Designing a minibinder against a bacterial M15C peptidase domain

The site poses a problem of mixed chemistry: aromatic and aliphatic side chains lie among charged groups and exposed backbone. A binder has to cover the greasy parts without leaving polar atoms stripped of water and unpaired. The target is a bacterial peptidase M15C domain-containing protein, and the binder is an 81-residue, three-helix miniprotein. All structures and outcomes here come from computation, not experiment.

Target sequence: MNALLPAFRLALVLALEQANRETVGKFTNFYAWVIFETYRSQTRQDYLYAQGRTRPGSIVTHTKHSRHTERDAADIVWLDRKGRFHWDGPLVLWQILGHAARTYGLEWGGDWSSFVDLPHIQAKAREVP

Starting binder: MKKKDLTPEEKKFLKKLEKLFGEMIEAQDIETLEKIAKEYAKLFANHVEKHEKESENFLEAFLNLSAIALLELERLEEAKK

Computed backbone of the complex, before any changes:
């Protein structure tokens, strides 16, 4: 089952291959960049949006309309050498991922001026001259 | 999204995945790696059966994990020489 649009999927796979190649060996505990989440239903997005607003807990998303619901976004995290998934780590580590994303024409949430989202990668919006 | 933002069910599934990945990364022989890969396949199949709508959320993660397993197989084959 393919949850991502084909053109986006190809670019993402190539970006991750580059990111893994450029990251390996530079950080003692780093094992690999991995895809954690791709498609997210509108129902799940609404549930997450309500946290910290109409449901208890801290705010976990700042939008009701995630690009994950359009199959052209993914969350990337890193796996340590003990098999644990990480959302943390130094900015210089995440910037390798961001560089790879930009290389393949993808938008990286770490580049956003507001609501920075280091794991997030999405297809760029089209520009119409 | 942060790890702490996962539902309790998602956290339980993540812990099972982390255990299997840690075992794959540290496997010392191909027989052990094959056993872990079979356990992973069963865990994923059970997850898909229980969470049909959400199974698409993890399909790409499954493909990444399969690629990692293949890399570990190559490492172990080379080490046996």
């Amino acid at each position: 089952m393919n949850a991502l649009l084909p053109a986006f999927r190809l670019a993402l796979v190539l970006a991750l291959e580059q990111a893994n190649r450029e990251t390996v060996g530079k950080f003692t505990n780093f094992y690999a960049w991995v895809i954690f989440e791709t498609y997210r239903s509108q129902t799940r997005q609404d549930y997450l949006y309500a946290q910290g607003r109409t449901r208890p807990g801290s705010i976990v998303t700042h939008t009701k309309h995630s690009r994950h619901t359009e199959r052209d976004a993914a969350d990337i995290v890193w796996l340590d050498r003990k098999g644990r998934f990480h959302w943390d780590g130094p900015l210089v580590l995440w910037q390798i991922l961001g560089h790879a994303a930009r290389t393949y024409g993808l938008e990286w949430g770490g580049d956003w001026s507001s609501f920075v989202d280091l794991p997030h990668i999405q297809a760029k919006a089209r520009e119409v001259p | 999204m942060k790890k702490k933002d996962l539902t309790p069910e998602e956290k339980k599934f993540l812990k099972k995945l982390e255990k299997l990945f840690g075992e794959m990364i540290e496997a010392q022989d191909i027989e052990t790696l094959e056993k872990i890969a079979k356990e992973y396949a069963k865990l994923f199949a059970n997850h898909v059966e229980k969470h049909e709508k959400e199974s698409e959320n993890f399909l790409e993660a499954f493909l990444n994990l399969s690629a990692i397993a293949l890399l570990e197989l190559e490492r172990l084959e080379e080490a046996k020489k």

Each trial modifies the parent sequence, meaning the best design so far. Replaced residues always belong to the binder, and the partners they contact belong to the target.

Trial 1 makes Lys2→Glu/Phe21→Lys/Glu56→Lys/Asn57→Tyr. In helix 1, Phe21 rests against target Leu79, Gly83 and Phe85. Glu56 meets Tyr39, while Lys2 and Asn57 only graze the target. With these replacements, predicted affinity falls sharply. No reliable complex emerges, but putting a charge on the greasy patch under Phe21 is a plausible cause.

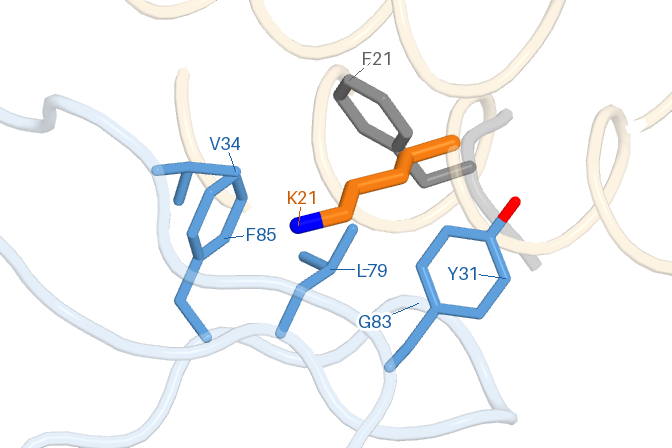
Phe21→Lys, overlaid on the earlier pose near target Leu79 and Phe85, with the old side chain gray, the new one orange and target residues blue. Throughout, dashed lines are the polar contacts of just the one model drawn; the text follows the consensus of the predictions, so the two can differ.

Trial 2 makes Leu14→Lys/Glu60→Met/Leu70→Lys/Leu71→Ile. Leu14 lies on target Phe36, Phe85 and Trp87, and Glu60 on Ile35 and Thr38; neither of the other leucines has a steady partner. Compared with the parent sequence, this binder shows a gain in predicted affinity, and all four replacements carry forward. The pose shifts, Lys14 and Met60 keep their predecessors' partners, and Ile71 reaches Tyr31. Methionine may suit nonpolar Ile35 better than a carboxylate does, though its contribution is not isolated.

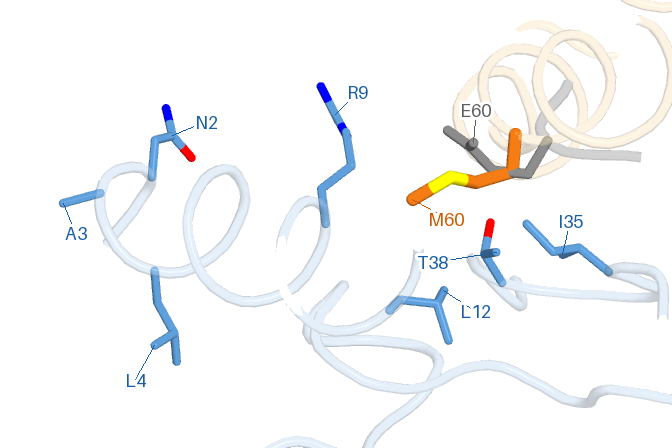
Glu60→Met near target Arg9, Leu12, Ile35 and Thr38.

Trial 3 makes Met1→Tyr/Asp5→Met/Glu10→Trp/Asn57→Arg. Met1 touches target Trp87, and Asn57 touches Glu37. Asp5 pairs with Arg55 and hydrogen-bonds to Arg44 and Gln51, while Glu10 pairs with Arg44. The set greatly weakens modelled binding and leaves the pose uncertain. Removing both acidic partners of the arginines together may contribute.

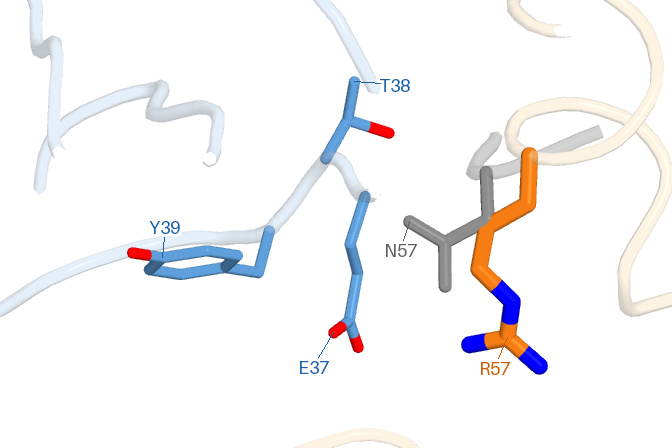
Asn57→Arg near target Glu37, Thr38 and Tyr39.

Trial 4 makes Lys14→Gly/Lys53→Trp/Asn57→Phe/Asn64→Ser. Lys14 covers target Phe36, Phe85 and Trp87, Lys53 is free, and Asn57 meets Glu37. Asn64 contacts Val34 and Ile35 and hydrogen-bonds to the Ile35 backbone. The combination is predicted to reduce affinity. Gly14 only brushes Phe85, Ser64 keeps just Val34, and neither new ring finds a partner. Shortening the two contacting side chains probably costs both packing and polar anchoring.

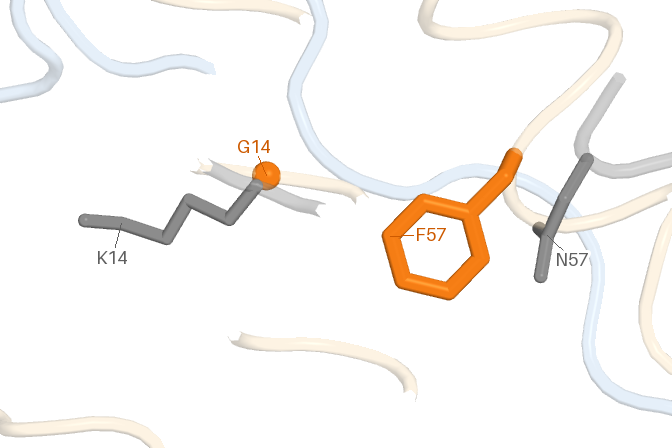
Asn57→Phe and Lys14→Gly, with the old binder overlaid on the new pose and no target residue near enough to draw.

Trial 5 makes Lys3→Glu/Ala41→Met/His51→Asp. Lys3 has a backbone hydrogen bond to target Gln51, and the other two make no lasting contact. Bearing these replacements, the binder is expected to bind more strongly and becomes the parent sequence. The pose shifts: Glu3 lies against Trp87, binder Met1 forms backbone hydrogen bonds with Trp87 and Asp117, and binder Lys4 leaves the like charge of Arg40. This resettling of the N-terminal loop may explain the gain.

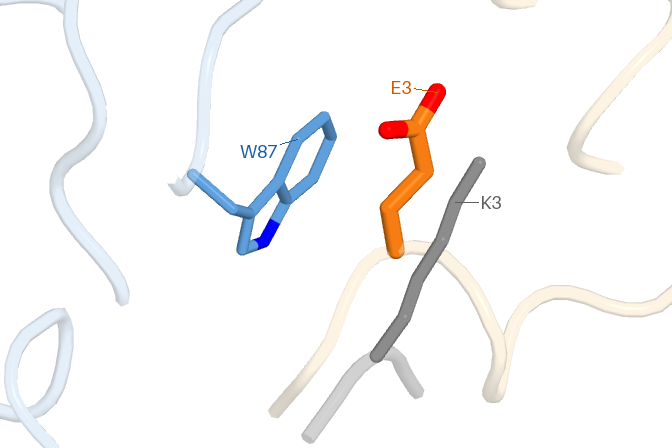
Lys3→Glu beside target Trp87.

Trial 6 makes Lys14→Arg/Glu18→Ile/Gly22→Arg/Glu56→Leu. Lys14 contacts target Phe85 and Trp87. Glu18 runs along Gly83, Arg84 and Phe85, hydrogen-bonding to the Phe85 backbone, while Gly22 and Glu56 make only glancing contact. Predicted binding deteriorates severely, with no dependable pose. Isoleucine cannot make the Glu18 hydrogen bond, which offers one possible reason.

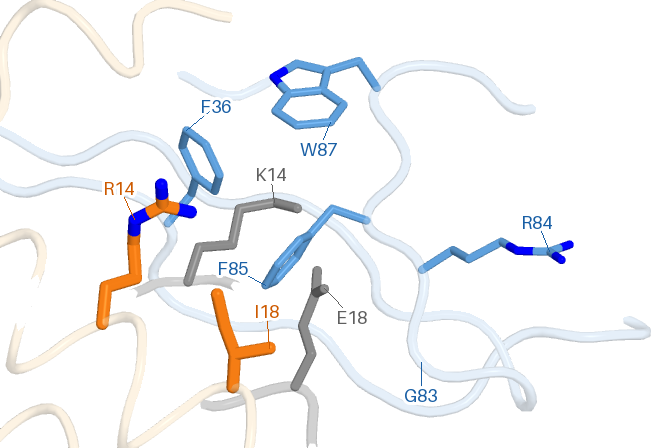
Glu18→Ile and Lys14→Arg near target Arg84, Phe85 and Trp87.

Trial 7 makes Lys4→Val/Glu54→Arg/Leu63→Asn/Ile71→Val. In helix 3, Leu63 sits against target Val13 and Ile35, and Ile71 against Tyr31. Lys4 skims Ser58, and Glu54 skims Tyr39. With this set, computed affinity falls. Val71 retains Tyr31, but Asn63 loses Val13, and positions 4 and 54 make no steady contact. An amide is probably a poor fit between aliphatic side chains.

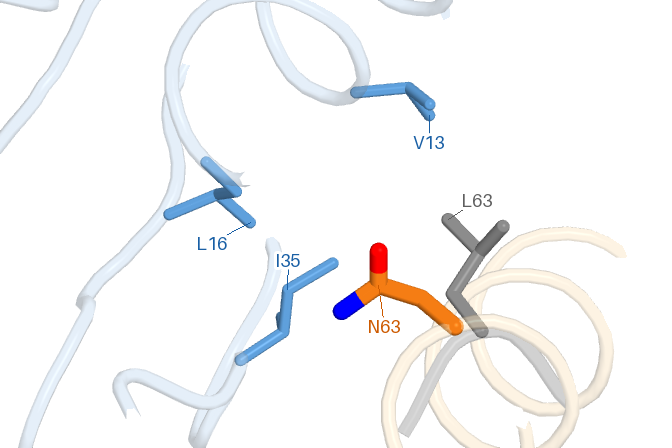
Leu63→Asn near target Val13, Leu16 and Ile35.

Trial 8 makes Met60→Ile/Asn64→Ser/Glu72→Lys. Met60 contacts target Ile35 and Phe36, Asn64 holds Val34 and Ile35, and Glu72 hydrogen-bonds to Tyr31. Against the parent sequence, the variant shows a large loss of predicted affinity. Ile60 meets Ile35 and Thr38, Ser64 keeps the backbone hydrogen bond but less packing, and Lys72 hardly reaches Tyr31. Binder Leu59 and Leu63 also lose their partners, suggesting that helix 3 sits less snugly.

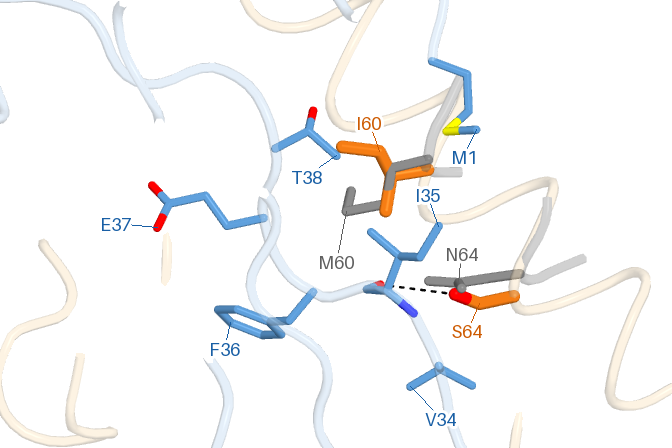
Met60→Ile and Asn64→Ser along target Val34, Ile35, Phe36 and Thr38.

Trial 9 makes Glu18→Asp/Phe21→Ile/Asn57→Gln/Leu59→Lys. Glu18 and Phe21 together cover target Leu79 and Gly83 through Phe85. Asn57 hydrogen-bonds to Thr38, and Leu59 leans on Arg9. These replacements markedly weaken modelled binding, and no trustworthy pose results. Asp18 and Ile21 may be too short for their patch, and Lys59 could repel Arg9.

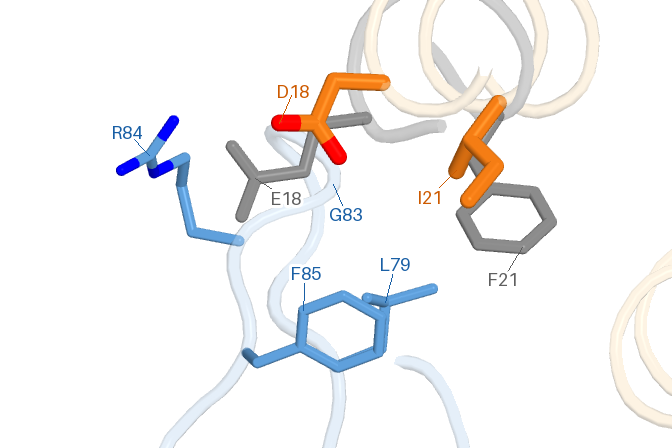
Glu18→Asp and Phe21→Ile near target Leu79, Gly83, Arg84 and Phe85.

Trial 10 makes Lys53→Glu/Ile68→Val/Ile71→Ala. Lys53 grazes target Tyr39, and both isoleucines press against Tyr31. The trio is predicted to reduce affinity greatly. Glu53 gains Tyr39 and a hydrogen bond to Ser41, but Val68 scarcely reaches Tyr31, Ala71 loses it, and binder Leu59 and Leu63 disengage. Uncovering the tyrosine apparently outweighs the new polar contact.

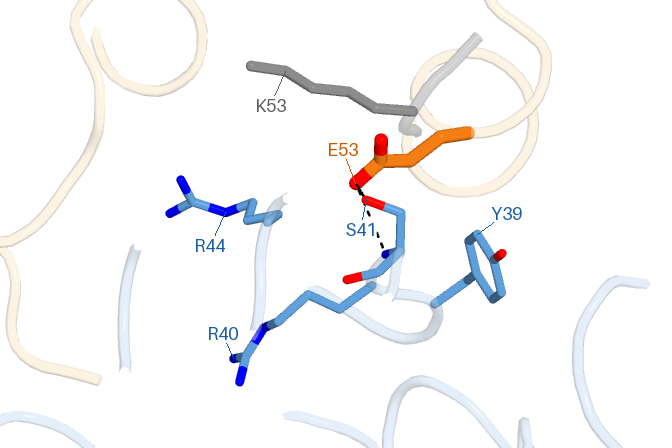
Lys53→Glu near target Tyr39, Arg40, Ser41 and Arg44.

Trial 11 makes Phe62→Ile/Ala67→Ile/Arg75→Glu/Lys80→Ala, all at helix 3 positions without a steady target partner. Bearing them, the binder is expected to bind more strongly, so all four are retained. Only Ile67 reaches the target, lightly touching Leu16, Asn20, Ala32 and Trp33. It may begin to fill a hollow, but such faint contact does not fully explain the gain.

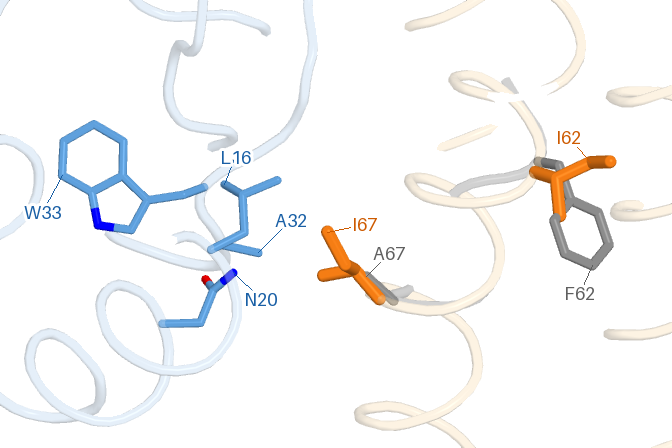
Ala67→Ile and Phe62→Ile, with target Leu16, Asn20, Ala32 and Trp33.

Trial 12 makes Glu10→Gln/Met60→Ile/Glu72→Lys. Glu10 pairs with target Arg44 but also lies near the like charge of Glu37. Met60 contacts Arg9, Ile35 and Thr38, and Glu72 hydrogen-bonds to Tyr31. Predicted binding improves, giving a new parent sequence. Gln10 disengages, Ile60 keeps Ile35 and Thr38, and Lys72 only brushes Tyr31. In the shifted pose, binder Ile67 settles on Leu16, Ile71 on Ala32 and Glu52 on Asn2. Relief of repulsion may help. Since Ile60 and Lys72 also appear in trial 8, suspicion for that loss moves toward Ser64, although the background differs.

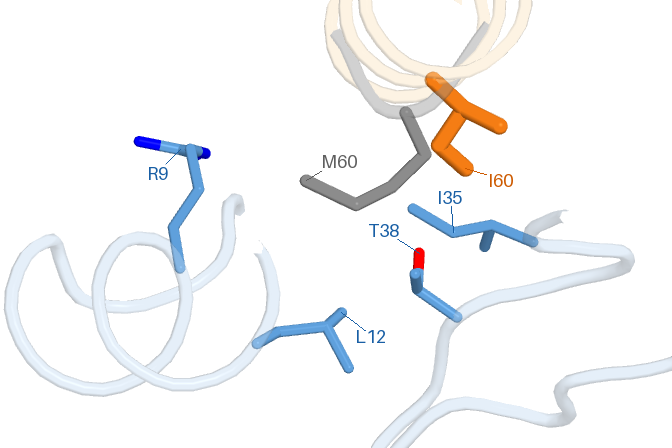
Met60→Ile near target Arg9, Leu12, Ile35 and Thr38.

Trial 13 makes Phe21→Arg/Ile25→Phe/Ile68→Glu. Phe21 covers target Leu79, Gly83 and Phe85, Ile25 contacts Tyr31 and Arg81, and Ile68 meets Leu79. With these replacements, computed affinity falls steeply. Arg21 trades its packing for a hydrogen bond to the Gly83 backbone, Phe25 lies on Tyr31 and Gly83, and Glu68 contacts Tyr31 and Leu79. Surrounding Leu79 with charges probably costs more in desolvation than new hydrogen bonds repay.

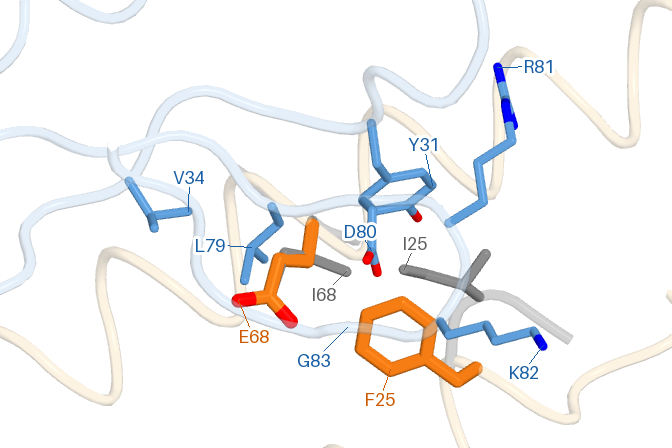
Ile25→Phe and Ile68→Glu near target Tyr31, Leu79, Arg81 and Gly83.

Trial 14 makes Glu3→Lys/Glu18→Asp/Gly22→Ser/Glu56→Arg. Glu3 touches target Trp87, Glu18 bonds to the Phe85 backbone, and Gly22 skims Lys82 and Gly83. Glu56 pairs with Arg9 and bonds to the Leu4 backbone. Relative to the parent sequence, the variant shows a large loss of predicted affinity. Lys3 keeps Trp87, and Ser22 and Arg56 bond to the backbones of Lys82 and Thr38, respectively. However, Asp18 loses its hydrogen bond and the Arg9 salt bridge disappears, so both the length and the charge of the original glutamates seem to matter.

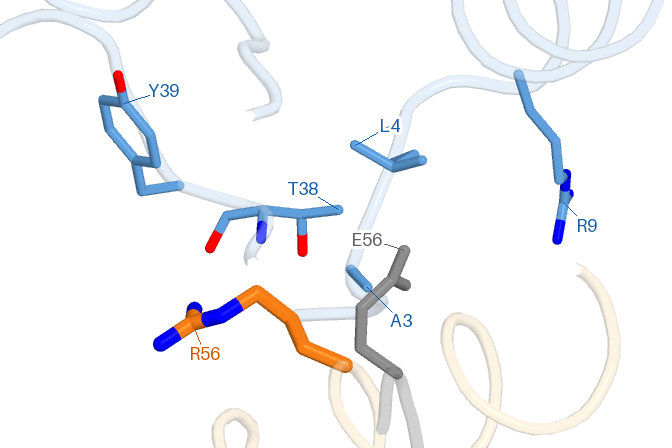
Glu56→Arg near target Ala3, Leu4, Arg9 and Thr38.

Trial 15 makes Glu3→Asp/Ile67→Leu/Glu75→Asn. Glu3 rests on target Trp87 and Ile67 on Leu16, while Glu75 now hydrogen-bonds to Tyr31. The set weakens modelled binding. Leu67 keeps Leu16 and adds Glu17, but Asp3 and Asn75 hardly reach their partners, probably because they are shorter. Binder Glu56 also loses its salt bridge.

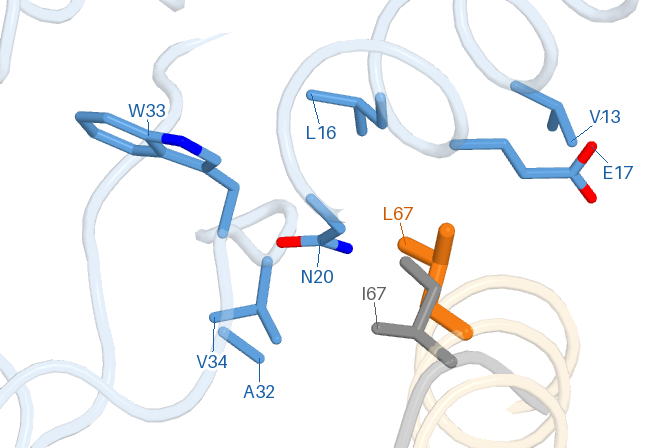
Ile67→Leu near target Val13, Leu16, Glu17 and Asn20.

Trial 16 makes Glu18→Gly/Phe21→Trp/Lys53→Ile. Glu18 and Phe21 share the patch around target Gly83 and Phe85, and Lys53 grazes the target's Met1. The combination is predicted to reduce affinity sharply. Trp21 keeps the phenylalanine's partners and Ile53 is free, whereas Gly18 gives up the packing and hydrogen bond. That loss is the likelier cause, particularly as glycine also tends to destabilize helices.

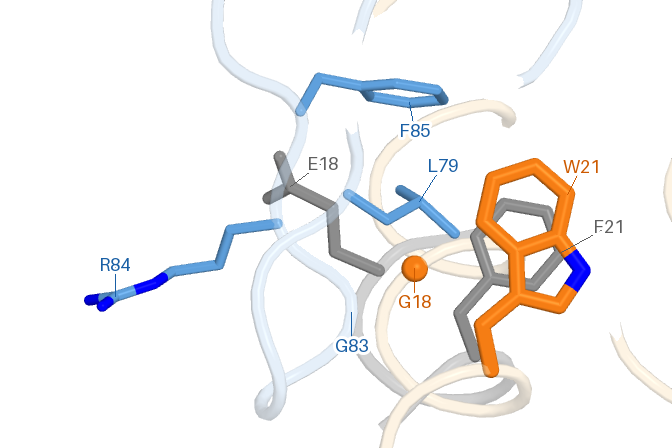
Phe21→Trp and Glu18→Gly near target Leu79, Gly83, Arg84 and Phe85.

Trial 17 makes Ile25→Trp/Glu52→Ile/Ile68→Tyr. Ile25 contacts target Tyr31 and Arg81, Glu52 meets Asn2, and Ile68 meets Leu79. Bearing these replacements, the binder is expected to bind much less strongly. Trp25 keeps its partners, Tyr68 spans Tyr31 and Leu79, and Ile52 loses contact. Two large rings may crowd Tyr31 and disturb the fit, since binder Glu18 and Glu56 both lose some packing.

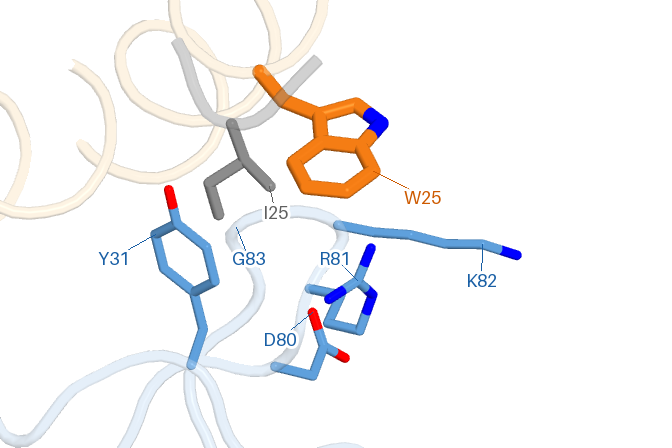
Ile25→Trp near target Tyr31, Asp80 and Arg81.

Trial 18 makes Met1→Leu/Leu6→Phe/Glu52→Asp/Ile68→Val. Met1 touches target Glu37 and forms backbone hydrogen bonds with Asp75 and Trp87. Leu6 meets Phe36, Glu52 meets Asn2, and Ile68 meets Leu79. Predicted binding remains comparable, and the parent sequence stands. Phe6 reaches both Phe36 and Trp87, perhaps offsetting the fainter contacts of the other three. Tolerance of Val68 here points toward Ala71 as a liability in trial 10.

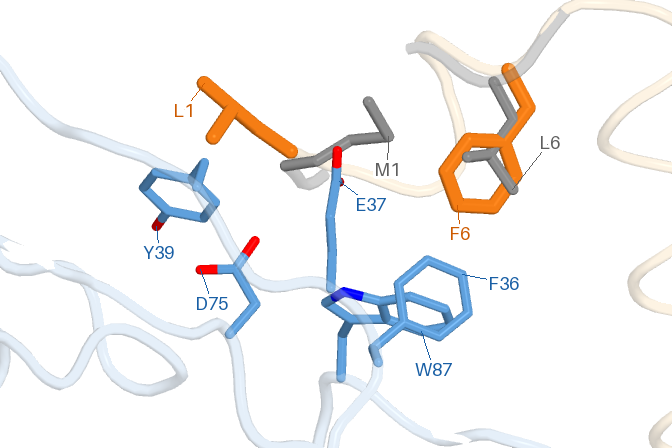
Met1→Leu and Leu6→Phe near target Phe36, Glu37, Asp75 and Trp87.

Trial 19 makes Met1→Pro/Glu26→Asp/Glu54→Met/Leu73→Thr. Only Met1 has steady partners: target Glu37, Asp75 and Trp87. With this set, computed affinity falls. Pro1 lies against Asp117 instead, and the other three remain free. Binder Glu52 loses Asn2 and Glu56 loses its salt bridge. Proline's constrained backbone may disrupt the anchoring of the N-terminus.

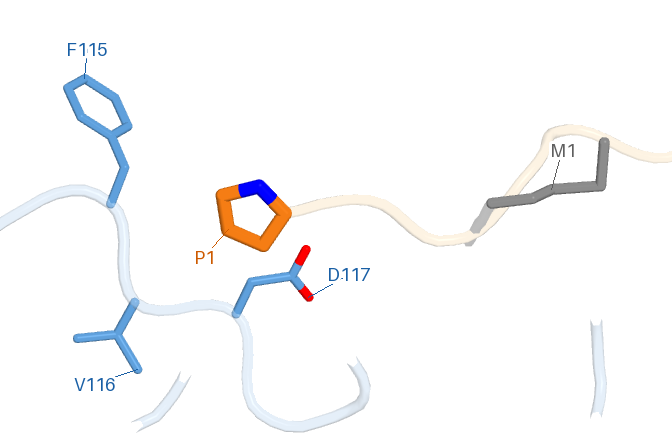
Met1→Pro near target Phe115, Val116 and Asp117, with the old binder overlaid on the new pose.

The best design overall comes from trial 12 and combines the replacements of trials 2, 5, 11 and 12, with Ile superseding Met at position 60. Its predicted binding is far better than that of the starting binder, and its interface is modelled with confidence.

Final binder: MKEKDLTPEQKKFKKKLEKLFGEMIEAQDIETLEKIAKEYMKLFANHVEKDEKESENFLIAILNLSIIAKIKLEELEEAAK

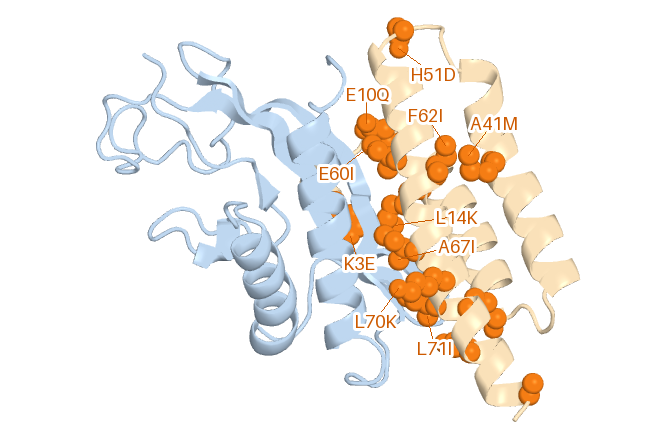
The whole final complex, with the target pale blue, the binder pale orange and side chains that differ from the start as orange spheres.

The predictions favor two helices that cover the target's nonpolar surface, secured by well-placed polar groups. Because replacements come in sets, each preference is an inference. On helix 1, they favor a long side chain such as Lys14 across target Phe85 and Trp87, Glu18 reaching the Phe85 backbone, Phe21 over Leu79 and Phe85, and a moderately sized Ile25 against Tyr31. The binder's N-terminal loop adds backbone bonds from Met1, with Glu3 on target Trp87 and a hydrophobic residue at position 6 on Phe36.

On helix 3, they favor aliphatic residues at 60, 63, 67, 68 and 71, facing target Val13, Leu16, Tyr31, Ile35 and Leu79. Binder Asn64 bonds to the Ile35 backbone and Glu75 to Tyr31, while Glu56 and Lys70 pair with target Arg9 and Glu17, respectively. The changes to avoid are charges at binder positions 21 and 68, large rings at 25 and 68, a polar residue at 63, loss of the acid at 56, and shorter side chains at 18, 64 and 71.